# A helical minibinder against a DUF2470 domain

## The starting design

The target was a DUF2470 domain-containing protein from Ectothiorhodospiraceae, and the binder was an arginine-rich minibinder of 82 residues.

Target sequence: MLEEETVKGIIEHMNADHADAVLLYVRAFAGHEAATSAQIVSFDEKGMDIAFVEKGSEGACRIDFEKPLSHAGDARRVLVKMVGDARKKLGEPAPSKGHG

Starting binder sequence: SRAARQRRKRRRRIRYLALVLRARLRRRGSPAGVREVERVRRSGLGDREIARLLLRIMKRHGFSEEERRSFRRHLEDALNAR

The two are predicted to dock like this:
């Protein structure tokens, strides 16, 4: 459904420049609050597979989007919104934009 | 070096794909498949051999052609990241 090259670029961008956001998704939505690192491995219109490290152990989890994506270009907006949702669920204040 | 950094990145990505397959096998109720992936993860084999074994596990455990093609693409992307 989604364009493969666009999906690949989004994964690379998120893992390289927004690793903190990916970690927040795992902590907030998959319940691994002690996770210390995470990377998106794949995603499709329904959600994403994320690998993570928690207390020295590696695992993987699935996090679904609230609504399926209609277009790969919508992923960035949805992923940004999910950062805010994750911080709210964890009780964290909005971060500075030091990664920019 | 650049070559060493790329090799470590490739190894990490292959390791993560193995964890994703393990999670998918677990969700399917395939404990034998989970054990097969665990054996591969602990094997000490090279990245290319691990990738081949993961695809063989998928075929043995009834993943569709579409699922296997998609997973192969991710493995190839990891192996060819330079």

The structures here, like every gain, loss or lack of change in affinity, are computed estimates rather than measurements.

The binder's helix 1 lay across the target's strands. Its Y16, L17 and V20 covered a patch formed by target Q39, V41, D49 and A51, while L19 rested against target E58 and G59. Around them, binder R15 and R24 made salt bridges to target E58 and D49, respectively, and R22 hydrogen-bonded to the E58 backbone. From helix 4, R73 paired with E4 on a target helix, and H74 touched target S42.

Each candidate was built on, and compared with, the best design so far, called the template. All mutations are in the binder.

## Helix 1 and the strand face

The first candidate carried L19->Y, replacing the leucine that lay against target E58 and G59. This was expected to reduce affinity sharply, and no reliable bound arrangement emerged. Glycine has no side chain, so a neighbor sits close to its backbone, and a rigid ring may have been too large for that approach.

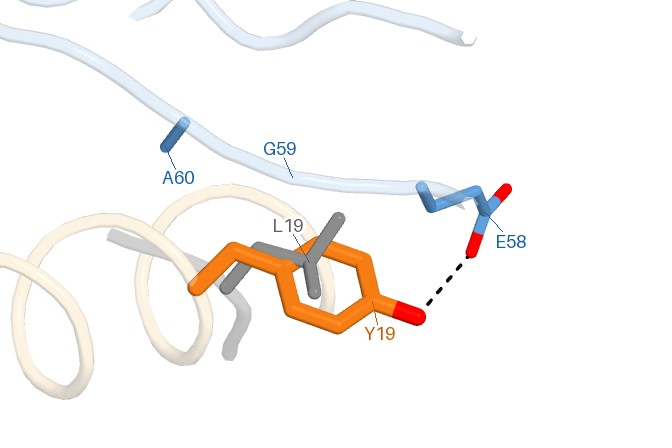
L19->Y near target E58, G59 and A60, with the old side chain in gray, the new one in orange and target residues in blue. Each close-up shows one of several predicted models, with close polar atoms joined by dashes; the text counts only contacts that most of the models share.

Y16->F removed the hydroxyl from the ring that covered target Q39 and A51. A large loss of affinity was predicted, and the binder could not be placed with confidence. The hydroxyl had no evident hydrogen bond in the template, so the contacts do not explain the loss.

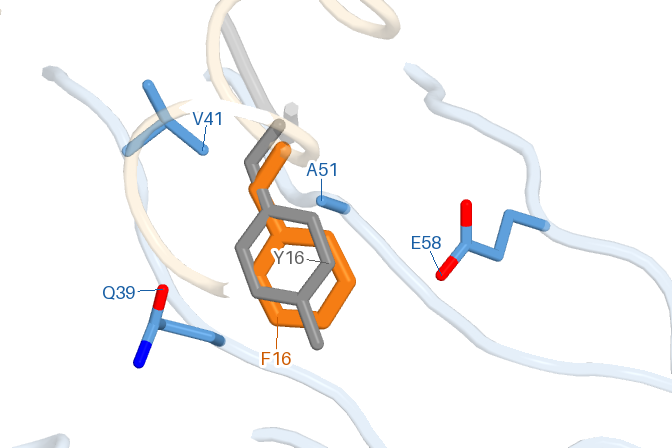
Y16->F with target Q39, V41, A51 and E58.

The next candidate combined R12->M, L19->F, A23->I and R73->Q. R12 had no stable contact, L19 lay on target E58 and G59, A23 grazed target A60, and R73 paired with target E4. Expected affinity fell steeply, and the docking was uncertain. Another ring at position 19 is a plausible suspect, but the four effects cannot be separated.

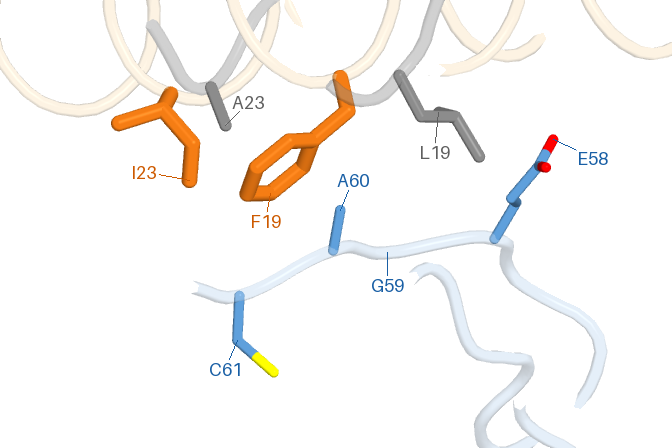
L19->F and A23->I beside target E58, G59, A60 and C61.

I14->M changed a helix 1 residue that made no lasting contact with the target. The mutation was expected to enhance affinity, and this candidate became the template. M14 stayed clear of the target too, so any benefit was presumably indirect. Methionine suits a helix better than β-branched isoleucine and may have steadied helix 1.

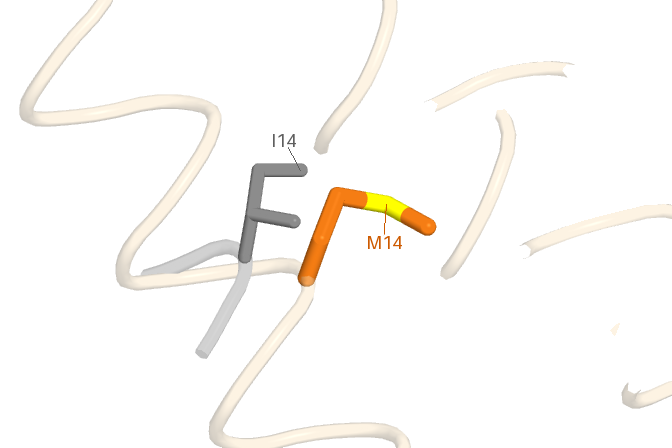
I14->M, with no target residue close enough to be drawn.

## Charged contacts at target E4, E58 and R62

In helix 4, R73->S shortened the arginine that formed a salt bridge with target E4. Predicted affinity rose, and the serine was carried forward. S73 hydrogen-bonded to target E4 and K8, and binder R24 gained a hydrogen bond to target S42. A small, neutral side chain may have let helix 4 approach the target helix without bringing a positive charge toward K8.

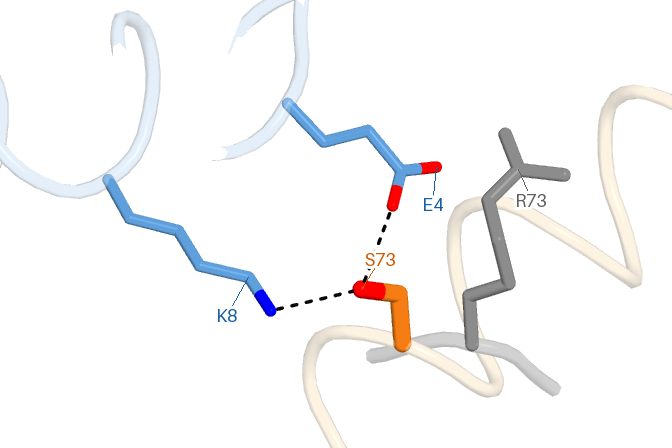
R73->S next to target E4 and K8.

R15->E reversed the charge of a residue salt-bridged to target E58. The candidate was expected to reduce affinity greatly. E15 sat close to E58, so an attraction had probably turned into a repulsion between two carboxylates.

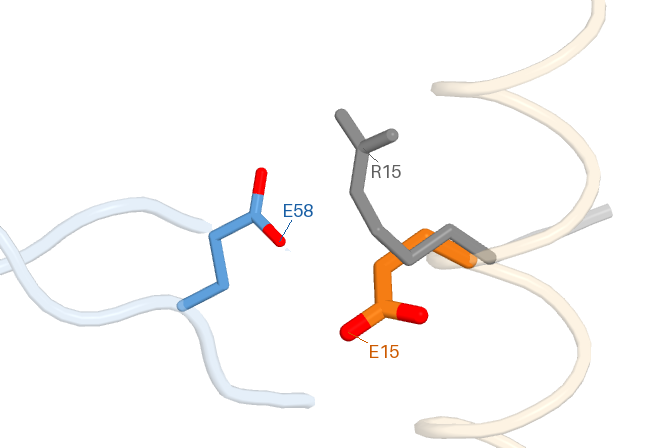
R15->E facing target E58.

R15->K offered a different positive side chain in place of the same arginine at target E58. It was expected to reduce affinity, though less severely than glutamate. K15 still lay against E58 and formed the salt bridge. Charge thus seemed to be only part of the requirement, and arginine's longer reach and broad guanidinium group may have held the carboxylate better.

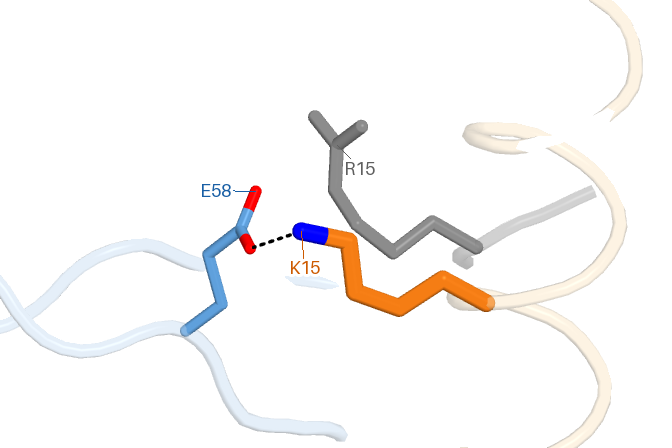
R15->K facing target E58.

R27->Y replaced an arginine that lay against target R62, despite their like charges, and made a salt bridge to target D64. The prediction was a large drop in affinity, with no dependable placement of the binder. Tyrosine could not keep the salt bridge, and its stiff ring may have fitted poorly beside R62.

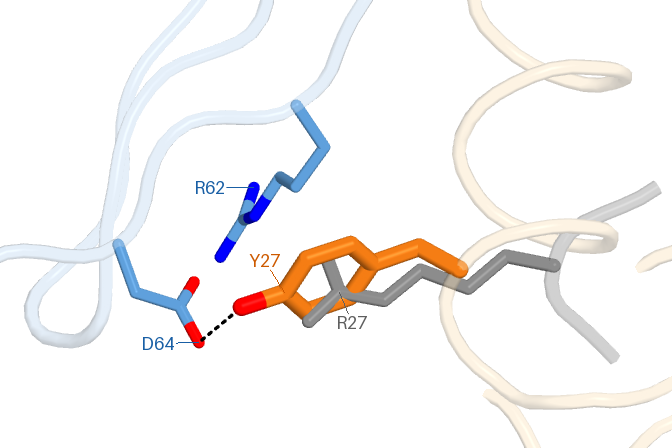
R27->Y near target R62 and D64.

## The target's K8 patch and neighboring strands

H74->Y enlarged a ring that had touched only target S42. This was expected to enhance affinity, and the candidate took over as the template. Y74 kept S42 and also reached target K8 and I11, while the backbone of binder S73 gained a hydrogen bond to K8. The larger ring probably filled the space between the target's helix and strand, covering the isoleucine and the hydrocarbon part of the lysine.

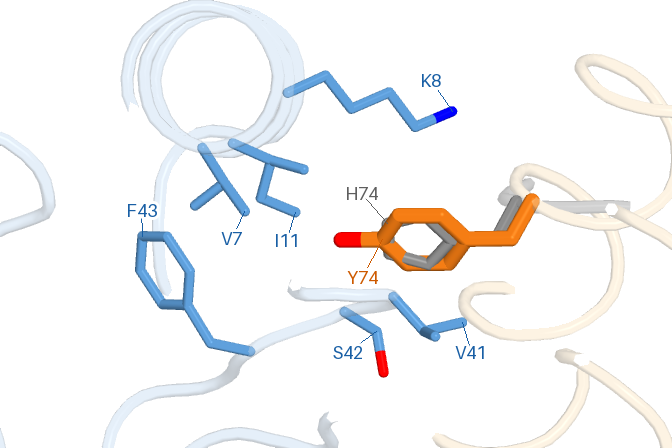
H74->Y among target V7, K8, I11, V41, S42 and F43.

R8->A, R13->L, A23->D and E76->R then came together. Of the old residues, only A23 had a steady contact, with target A60. The set was expected to enhance affinity, and all four mutations entered the template. D23 still touched A60 but lay near the like-charged target D49, the other three stayed off the target, and binder E66 lost its contact with target M1. These contacts do not account for the gain. Less crowding of positive charge along helix 1 might have helped, but no single mutation can be credited.

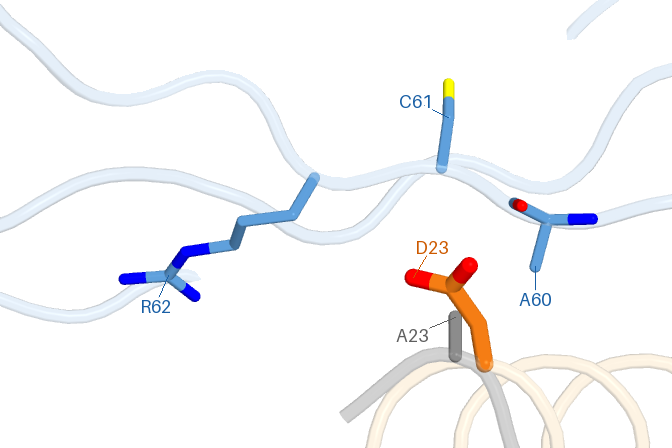
A23->D beside target A60, C61 and R62.

R27->D put an acid in place of the arginine resting on target R62. Affinity was predicted to fall substantially. D27 hardly reached R62, binder Y16 lost its contact with target Q39, and the S73 backbone lost its bond to target K8. Together with the tyrosine result, this suggested that a long, flexible, positive side chain suited the position better than a simple charge match to R62.

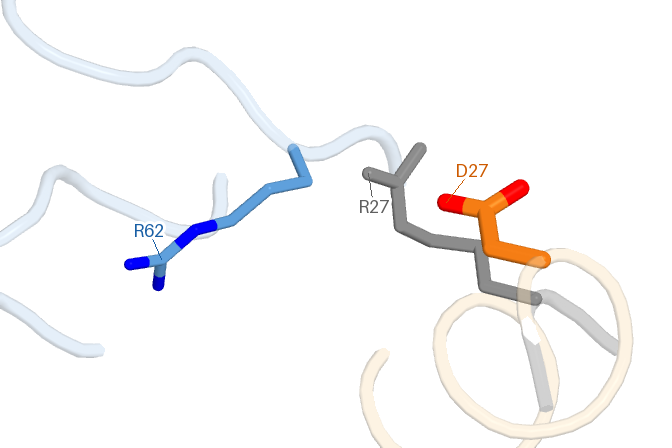
R27->D beside target R62.

Y16->F was tried again on the current template, where the tyrosine still covered target Q39 and A51. This time affinity was expected to stay about the same, and the template kept Y16. F16 retained both contacts and added target V41, so the ring appeared to do most of the work here. The earlier loss may have reflected a starting design whose predicted pose was more easily upset.

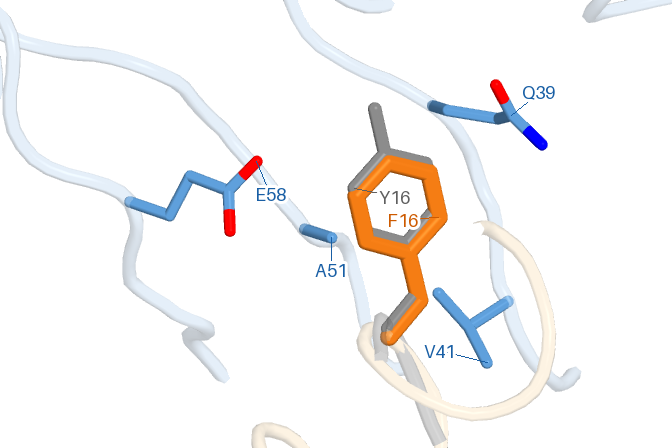
Y16->F on the updated template, with target Q39, V41, A51 and E58.

Y74->K exchanged the ring lying against target K8, I11 and S42 for a flexible, charged chain. It was expected to reduce affinity by a wide margin. K74 kept only S42, and the hydrogen bonds from binder R24 to S42 and from the S73 backbone to K8 disappeared. New helix 1 contacts, including Y16 with target Q39 and V41, did not compensate. Like histidine, lysine left I11 uncovered, and it probably also suffered from its charge near K8.

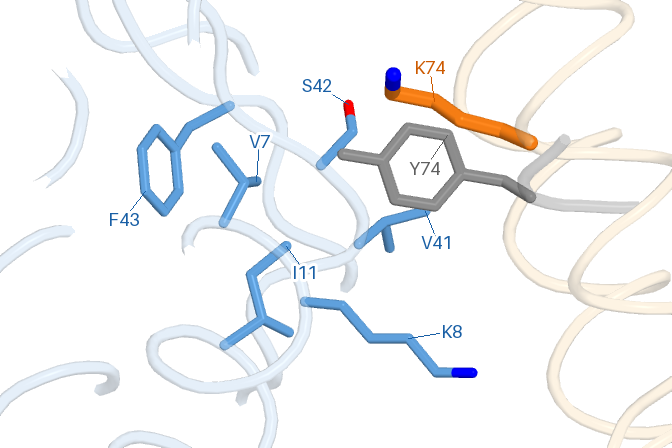
Y74->K among target V7, K8, I11, V41, S42 and F43.

Another candidate combined V20->L, D23->M, S73->G and D77->K. V20 had sat on target V41 and D49, D23 had touched target A60, and S73 and D77 had held target K8 by hydrogen bonds and a salt bridge, respectively. A large reduction in affinity was expected, and no convincing complex was obtained. Losing the serine hydroxyl and reversing the charge at position 77 could both have disturbed the K8 patch, though neither change was tested alone.

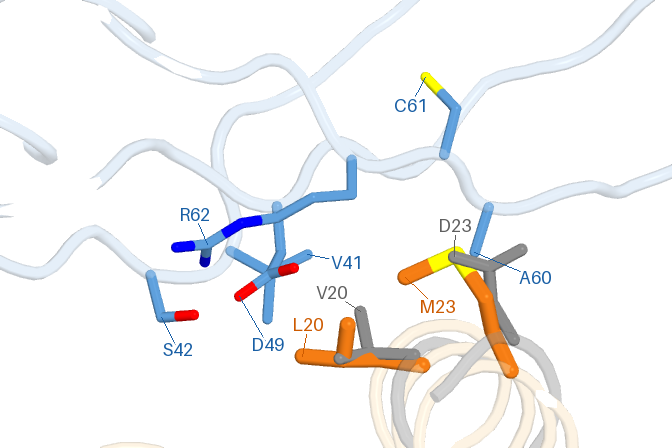
D23->M and V20->L near target V41, S42, D49, A60, C61 and R62.

S73->P replaced the serine whose side chain and backbone both hydrogen-bonded to target K8. Modelled affinity dropped sharply. P73 touched target E4 instead, binder Y74 lost K8, and binder R24 lost its bond to target S42. A new salt bridge from binder K9 to target E12 did not offset this. Proline has no hydroxyl and strains a helix, so it probably shifted this part of helix 4.

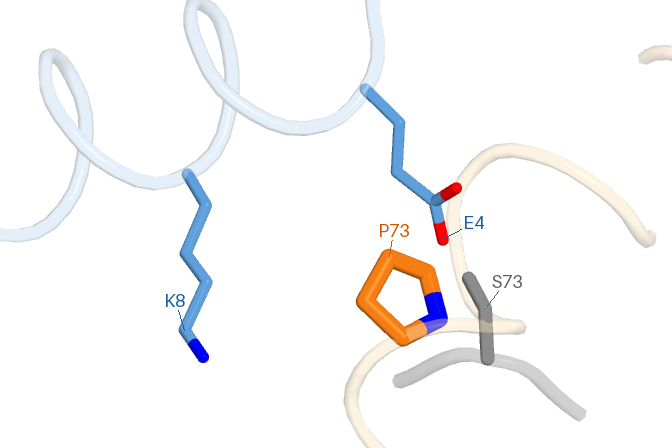
S73->P next to target E4 and K8.

## The rim and center of the interface

R12->H altered a residue that only brushed target Q39. The mutation was expected to reduce affinity. H12 made no stable contact, and so small a change at the interface explains little. The lost positive charge or histidine's weaker preference for helices may have contributed.

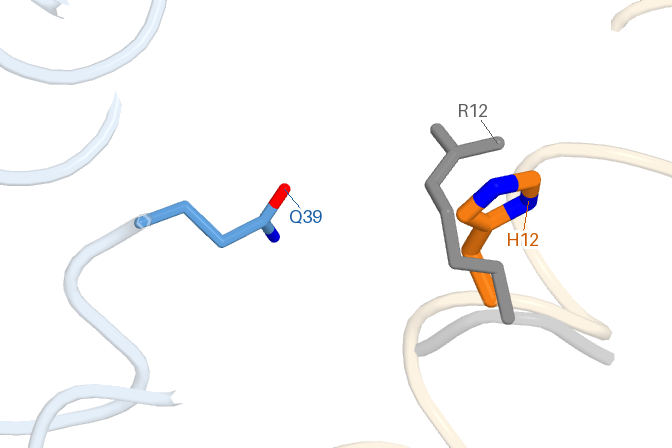
R12->H near target Q39.

E66->H changed a helix 4 residue in glancing contact with target M1. No appreciable change in affinity was predicted, and the template stayed as it was. H66 lay more fully against M1, while binder R76 came near the like-charged target K8. A contact with the presumably mobile end of the target chain may have been worth little.

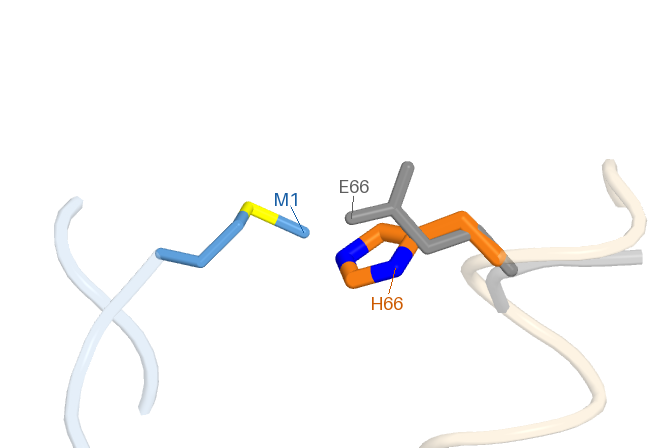
E66->H beside target M1.

L17->F enlarged the leucine resting on target V41. This was expected to reduce affinity. F17 still touched V41, but binder R15 no longer lay snugly against target E58, and the S73 backbone lost its bond to target K8. The ring gained no new partner and may have nudged the binder away from contacts on either side.

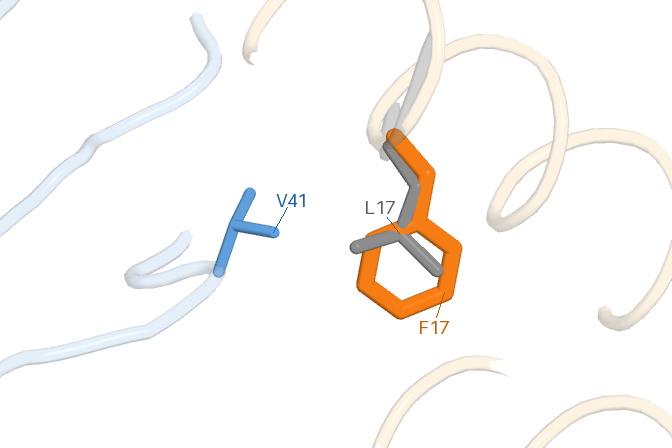
L17->F against target V41.

R15->Q, R22->K, R24->N and R41->F replaced four arginines at once. R15 had paired with target E58, and R24 had bonded to target S42 and D49. R22 had only skimmed target E58 and G59, as R41 in helix 2 had E58. The candidate was expected to reduce affinity drastically, and its binding mode was unresolved. Giving up the salt bridges to E58 and D49 was a likely cause, although the individual contributions are unknown.

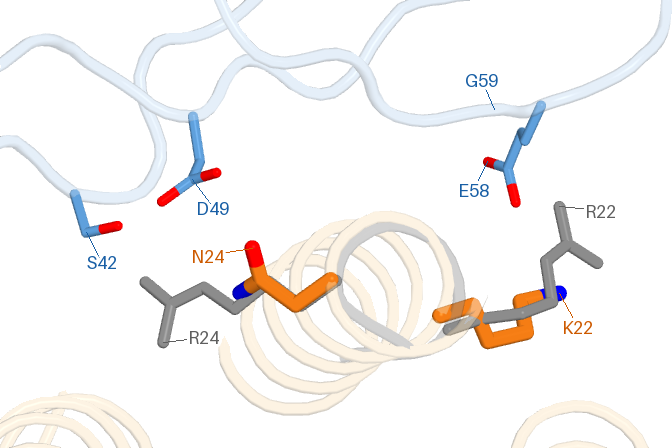
R24->N and R22->K, overlaid on the template's pose, near target S42, D49, E58 and G59.

## The resulting complex

The best design overall was the template carrying R8->A, R13->L, I14->M, A23->D, R73->S, H74->Y and E76->R. It was expected to enhance affinity greatly over the starting design, and its interface was predicted with confidence.

Final binder sequence: SRAARQRAKRRRLMRYLALVLRDRLRRRGSPAGVREVERVRRSGLGDREIARLLLRIMKRHGFSEEERRSFRSYLRDALNAR

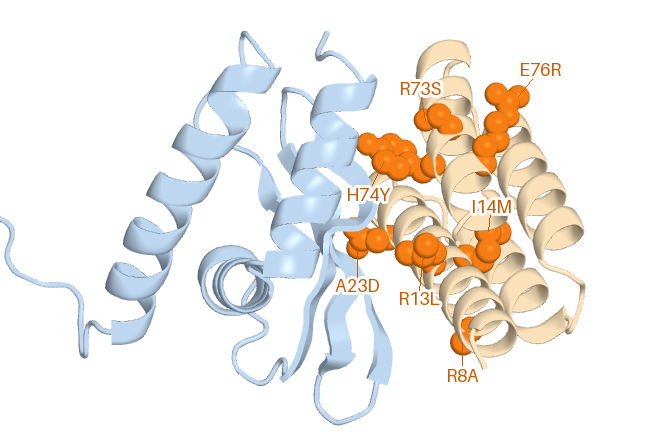
The whole final complex, with the target in pale blue, the binder in pale orange and the side chains that differ from the start as orange spheres.

## What this target wants from a binder

On the target's strands, the predictions favor moderately sized aliphatic residues: binder L17 and V20 over target V41, and L19 against target E58. Rings at positions 17 and 19 are best avoided. Position 16, over target Q39 and A51, accepted either tyrosine or phenylalanine in the improved template, although only tyrosine held up in the starting design.

Around that patch, the predictions favor arginine at position 15 for target E58, where lysine fell short and glutamate fared far worse. They also favor arginine over tyrosine or aspartate at position 27, beside target R62. R24 bridges target D49 and S42 and looks worth keeping, though it was never mutated alone.

At the target's helix, the predictions favor a small hydrogen-bonding serine at position 73 and a tyrosine at 74 that spans target K8, I11 and S42. D77 supplies an acid for K8, with its value inferred mainly from that contact. Proline at 73 and lysine at 74 should be avoided. Away from the interface, methionine is favored over isoleucine at position 14, possibly because it supports the helix that presents most of the contacts.